Student: A phenylalanine stands out amid the methionines of this helical site on the Mor transcription activator domain-containing protein from Alteromonadales. The binder is a 75-residue minibinder.

Target: MSQSERSAAFLVDMLIHTETMLTEFGIEKDKAAEMAQNIVDQLRQTYGGEQFYFPRGDSLDVTLSHHKIYAKFRGHNHVQLSKEFDVSVTHIYRVVKAIQSAEAARRQPGLF

Starting binder: SVDYEKIYKGVIDHIRELKKKGEGLMSLEKFKEQMKQLAQLIIDAFFDFLEEKGVADKEEKDKVLERIKKEIDKL

This is the structural model for those sequences.
Amino acid sequence: MSQSERSAAFLVDMLIHTETMLTEFGIEKDKAAEMAQNIVDQLRQTYGGEQFYFPRGDSLDVTLSHHKIYAKFRGHNHVQLSKEFDVSVTHIYRVVKAIQSAEAARRQPGLF
Amino acid sequence: SVDYEKIYKGVIDHIRELKKKGEGLMSLEKFKEQMKQLAQLIIDAFFDFLEEKGVADKEEKDKVLERIKKEIDKL
């Protein structure tokens, strides 16, 4: 699993679990989702440029979808991914290029 | 009434699961810093909700938040 995919999974797990926990505290599901998204967005604003690749303005669902596509990319399987994810081949090219460009531009030290 | 033990346990369990996912992504010191901020944001948001319901208790908010932060320091 790439570091980009691990970073996305970390934030998506944070979002999903925060929403679930707020619902278990008694908050209605739609409000809990809004609260969880706002909480995670504030953390992304604080730490997003230093630690993780997430374009500002994208939802975390979109970000995870893009990293799932990239994790299965093998260099030339754009059409297979287009069919698997039910998106255009042009979309697959755009996603792959965006993540490759971001990874090439980025270095992040500081590991457990 | 508000179950502050459930709130404490829910937040701490969440952070422990995130620790497993965060291994190799950041230093332990950075992880603890981020988790204290996460806990602060969750507790603040939840208490805003409790204020809307008329059942907020600032003393209990401060107690549960301090307890969470101390547990994070032990990770």

Tutor: All structures and binding outcomes here are computed predictions, not measurements.

Student: Binder M35, in helix 2, grazes target F10 and M14. Assume M35F is introduced. Is binding predicted to drop?

Tutor: Yes, sharply, so the start remains the running best. The ring rests against both residues, but helix 1 loses contacts with target R6, D13 and M14, perhaps displaced by the added bulk.

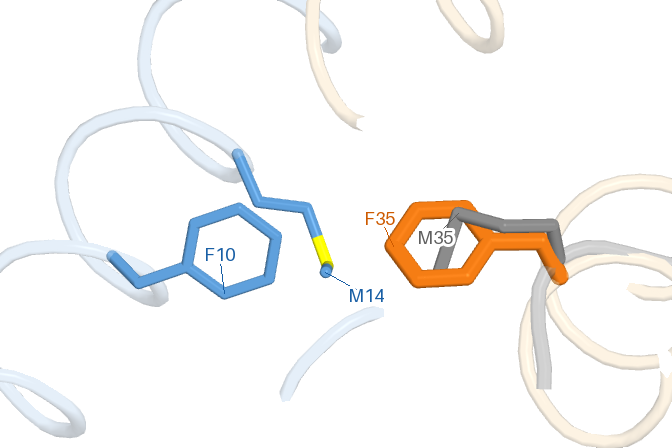
M35F beside target F10 and M14, with the old side chain gray, the new one orange and target residues blue. Throughout, dashed lines are the polar contacts of just the one model drawn; a bond that most other predictions lack is treated as absent in the text.

Student: Binder H14, in helix 1, touches target M14 and H17 and hydrogen-bonds to T18. How would you characterise H14I?

Tutor: Favourable: predicted binding improves, making this the running best. Isoleucine meets target H17 and M21, while binder E17 gains target H17 and binder F46 gains M21 and L22. Nonpolar packing seems to outweigh the lost hydrogen bond.

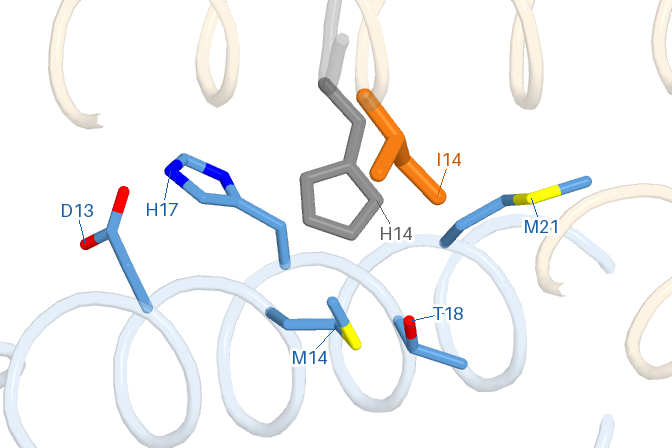
H14I with target M14, H17, T18 and M21.

Student: Binder L38, in helix 2, lies against target M14 and L43. Does L38D make the binder less sticky?

Tutor: Yes, it is predicted to be far less sticky, so leucine stays. No reliable bound arrangement emerges, probably because burying a charge among hydrophobic side chains is costly.

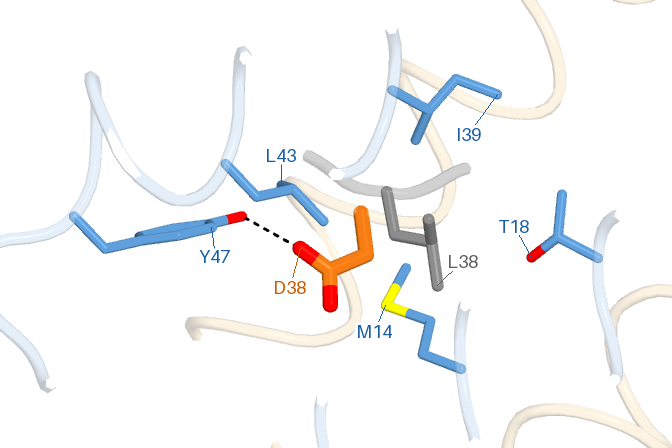
L38D with target M14, I39 and L43.

Student: In binder helix 1, E17 touches target H17, and L18 touches target F10, D13 and M14. E17H with L18R: keep or toss?

Tutor: Toss; predicted binding worsens greatly, and the binder's placement becomes uncertain. Arginine may suit the greasy surface of F10 and M14 poorly, though the two replacements cannot be judged separately.

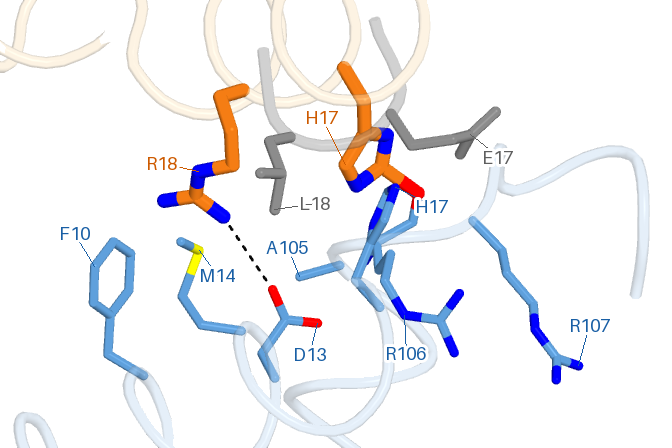
E17H and L18R with target F10, D13, M14 and H17.

Student: Binder E17 still touches target H17, while F46, in helix 2, spans target M21, L22, F25 and I27. Verdict on E17K with F46V?

Tutor: Beneficial in the prediction, and both enter the running best. K17 retains target H17, and V46 retains only F25. Binder I14, A45 and L50 gain target T18, I39 and F25 respectively, while binder V11 loses M21. The smaller valine may let the helices settle differently, but lysine could also be responsible.

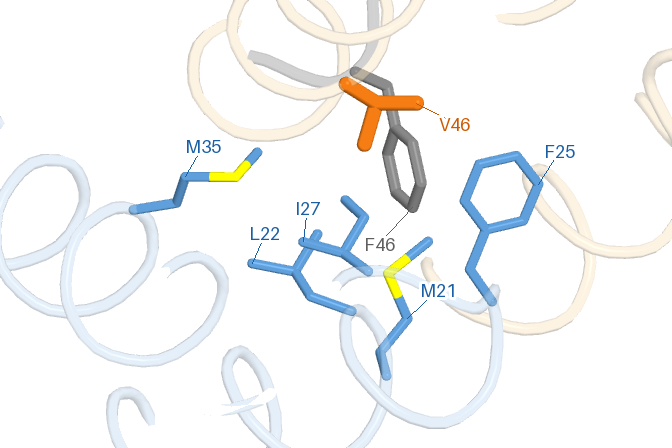
F46V with target M21, L22, F25 and I27.

Student: Binder G22, late in helix 1, hardly reaches target F10. Would G22Y hurt binding?

Tutor: No, little effect is expected, and glycine stays. Tyrosine covers target A9, F10 and D13, hydrogen-bonding to D13 and the A9 backbone. The binder's backbone also gains hydrogen bonds to target Q3 and R6, but packing lost elsewhere on T18 and D13 may offset this.

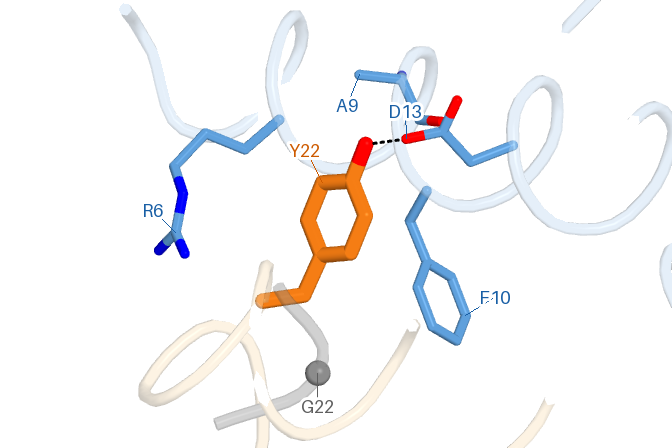
G22Y with target R6, A9, F10 and D13.

Student: Binder V2, in the opening loop, brushes target F25. Assuming V2M, is binding predicted to drop?

Tutor: No, it is predicted to stay level, so valine remains. Methionine finds no lasting contact, suggesting a peripheral position.

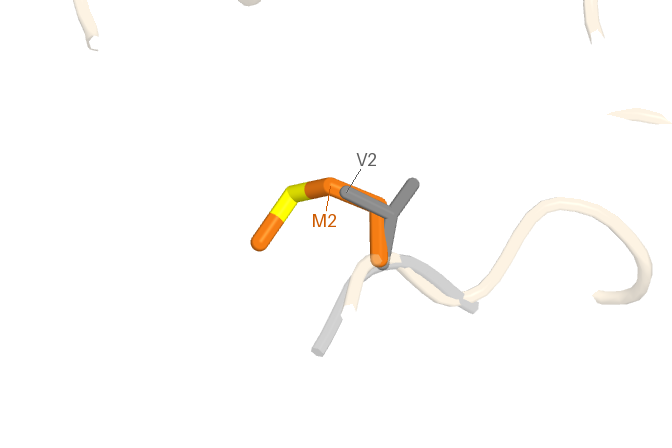
V2M with the old binder laid onto the new pose, and no target residue close enough to draw.

Student: Binder L18 sits against target F10, D13 and M14, and E33, in helix 2, skims target Y47. Characterise L18Y with E33R.

Tutor: Strongly unfavourable: predicted binding suffers, and neither is kept. Tyrosine retains those neighbours and hydrogen-bonds to the D13 and M14 backbone, while R33 forms a salt bridge with target E50. However, binder I14 and K21 lose packing. Together with the L18R variant, this suggests that position 18 dislikes larger, more polar side chains, although neither variant isolates it.

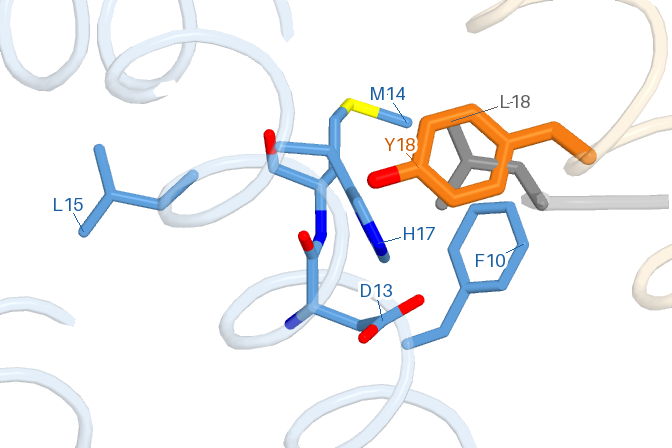
L18Y with target F10, D13, M14 and H17.

Student: Binder E33 again starts out just skimming target Y47. Is the E33W variant less sticky?

Tutor: No, it is modelled as about equally sticky and is not adopted. Tryptophan lies against target Y47, Q51 and F52, and binder M26 and Q37 gain target Y53 and F52. The contacts do not explain why this brings no benefit.

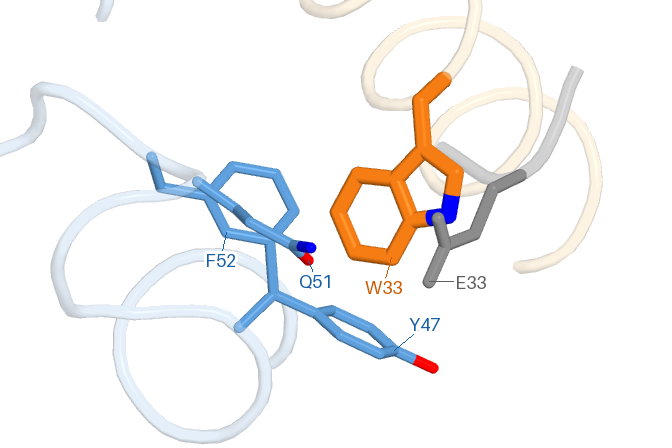
E33W with target Y47, Q51 and F52.

Student: Binder I14 touches target H17, T18 and M21, and Q37, in helix 2, touches target Y47. I14V with Q37D: keep or toss?

Tutor: Keep; predicted binding improves, giving a new running best. Valine holds H17 and M21, and aspartate adds a hydrogen bond to its Y47 contact, though binder L50 loses target F25. A carboxylate is a good partner for a tyrosine hydroxyl, which may help, but the gain belongs to the pair.

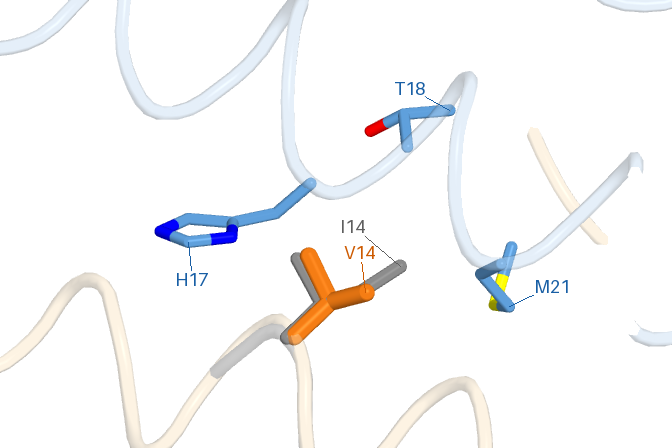
I14V with target H17, T18 and M21.

Student: Binder K17 touches target H17, and I42, in helix 2, meets target T18, M21 and I39. Verdict on K17L with I42L?

Tutor: Detrimental to predicted binding, so both are discarded. L17 still touches H17, L42 trades target M21 for L22, and binder A45 loses I39, although binder F49 and L50 gain target F25. The altered branching at 42 or the lost charge at 17 could be the cause.

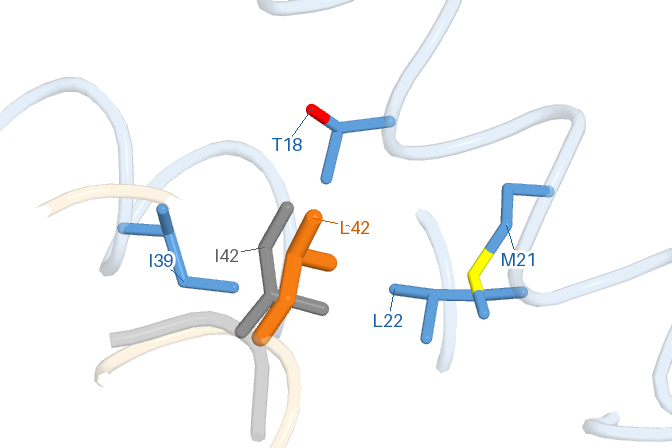
I42L with target T18, M21, L22 and I39.

Student: Binder G24, in helix 1, grazes target R6, and A45, in helix 2, rests on target I39. Would G24K with A45W hurt?

Tutor: No, the prediction shows no real effect, and the running best stands. Lysine finds no stable partner. Tryptophan spreads over target M35, N38, I39 and Q42, hydrogen-bonding to Q42, so there appears to be room for bulk without an evident reward.

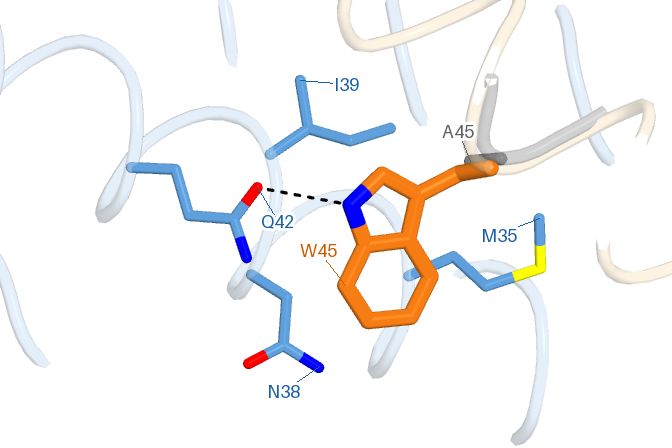
A45W with target M35, N38, I39 and Q42.

Student: Binder L25, ending helix 1, contacts target R6, S7 and F10. Assume L25I is introduced. Does predicted binding drop?

Tutor: No, it is expected to stay level, and leucine remains. Isoleucine loses S7 but keeps R6 and F10, which may be the contacts that matter.

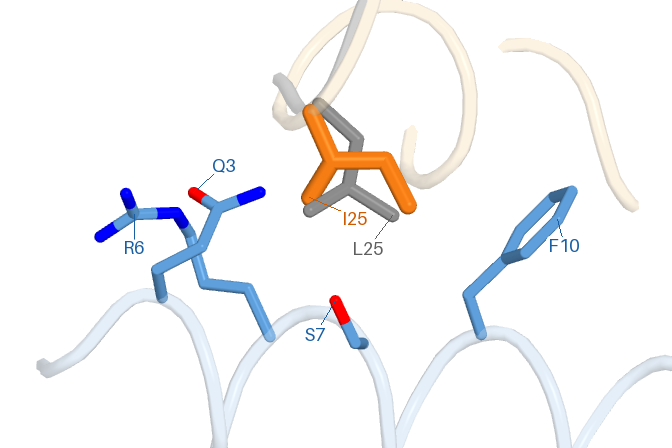
L25I with target R6, S7 and F10.

Student: Binder V14 touches target H17 and M21, and D37 hydrogen-bonds to target Y47. Characterise V14S with D37K.

Tutor: Unfavourable: predicted binding suffers badly, so neither is kept. Serine scarcely reaches H17 and M21, lysine touches Y47 without the hydrogen bond, and binder K6 loses target F25. Weaker hydrophobic packing and the missing bond may both contribute.

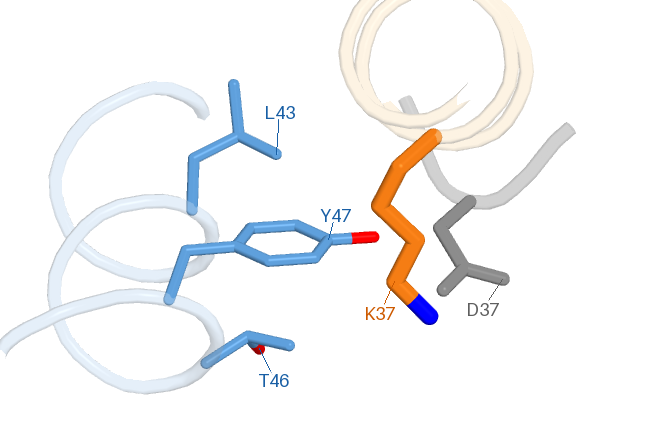
D37K with target L43, T46 and Y47.

Student: In binder helix 2, Q34 touches target Y47, and L38 touches target M14 and L43. With Q34L and L38W, is the binder less sticky?

Tutor: No, it is predicted to be about as sticky, and the running best holds. L34 adds target F10, M14, L43 and F54, while W38 adds M21 and a hydrogen bond to T18. Binder I42 loses T18 and A45 loses I39, possibly cancelling the gains.

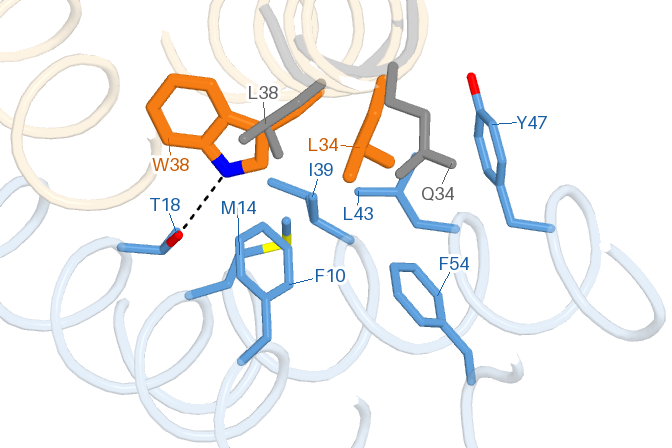
Q34L and L38W with target F10, M14, T18, L43, Y47 and F54.

Student: From those same Q34 and L38 contacts, Q34L with L38F: keep or toss?

Tutor: Either; predicted binding is essentially unaffected, so the running best stays. L34 reaches target F10, L43, Y47 and F54, and F38 meets M14, I39 and L43. Binder I42 again loses T18, suggesting that a ring redistributes the packing.

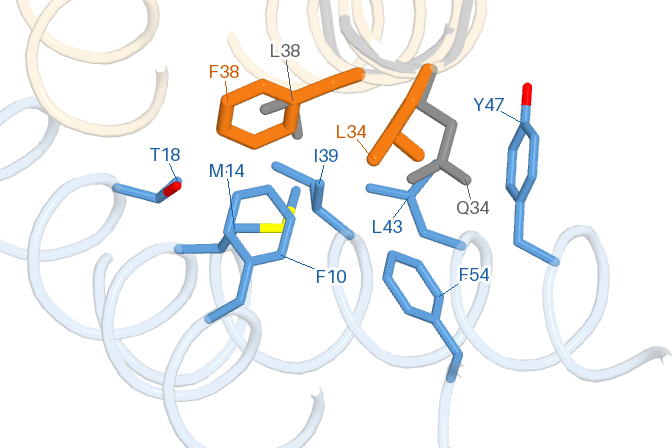
Q34L and L38F with target F10, M14, I39, L43, Y47 and F54.

Student: Binder L38 lies on target M14 and L43, and E52, late in helix 2, now only brushes target K31. Verdict on L38F with E52Q?

Tutor: Neutral in the prediction, and not carried forward. F38 again adds target I39 as binder I42 loses T18, and Q52 has no lasting contact. Position 38 seems to need hydrophobic character more than a particular size.

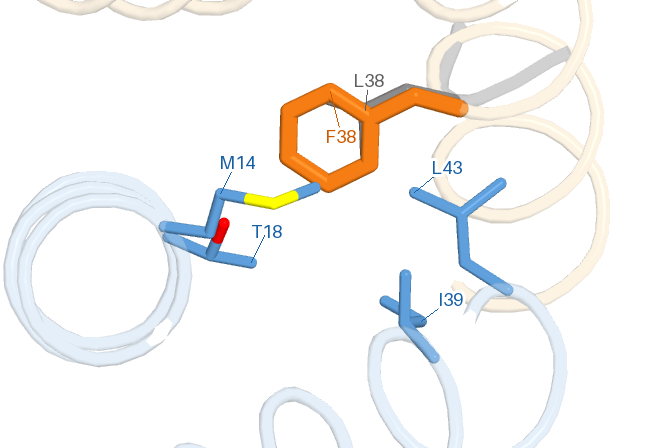
L38F with target M14, T18, I39 and L43.

Student: Binder V14 rests against target H17 and M21. Would V14L hurt?

Tutor: No, no real effect is predicted, so valine stays. Leucine adds target T18 while binder I42 loses it, plausibly an even exchange.

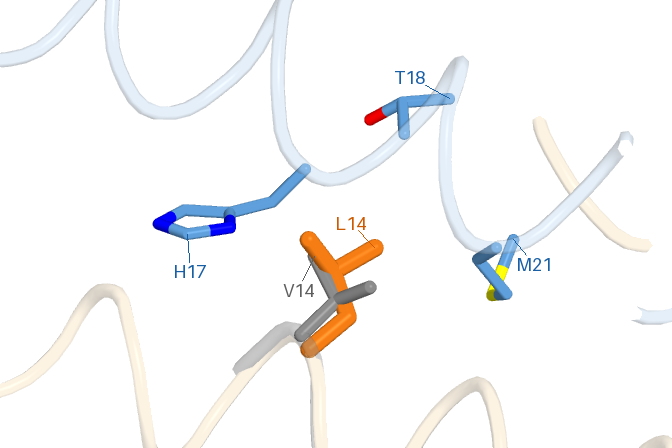
V14L with target H17, T18 and M21.

Student: Which design comes out best overall?

Tutor: The one carrying H14V, E17K, Q37D and F46V. It is predicted to bind far better than the start, with a confidently modelled interface.

Final binder: SVDYEKIYKGVIDVIRKLKKKGEGLMSLEKFKEQMKDLAQLIIDAVFDFLEEKGVADKEEKDKVLERIKKEIDKL

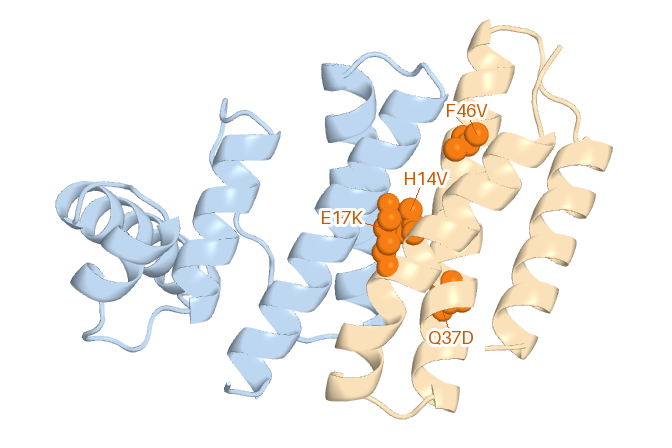
The final complex, with the target pale blue, the binder pale orange and side chains that differ from the start as orange spheres.

Student: What does this target want from a binder?

Tutor: The predictions favour two helices presenting a largely nonpolar face. Binder position 14 suits valine, leucine or isoleucine against target H17 and M21. Position 18 suits leucine against target F10 and M14, and 38 needs a hydrophobic side chain against M14 and L43. Binder L41, I42 and V46 extend that face over target I39, M21 and F25.

Alongside it, binder K21 forms a salt bridge with target D13, and binder D37 hydrogen-bonds to target Y47. Support for binder K17, D37 and V46 comes only from paired replacements.

The predictions argue against aspartate at binder position 38 and phenylalanine at 35. Paired variants also caution against arginine or tyrosine at 18, serine at 14 with lysine at 37, and leucines at both 17 and 42. Large aromatics at 22, 33 or 45 add contacts without improving predicted binding.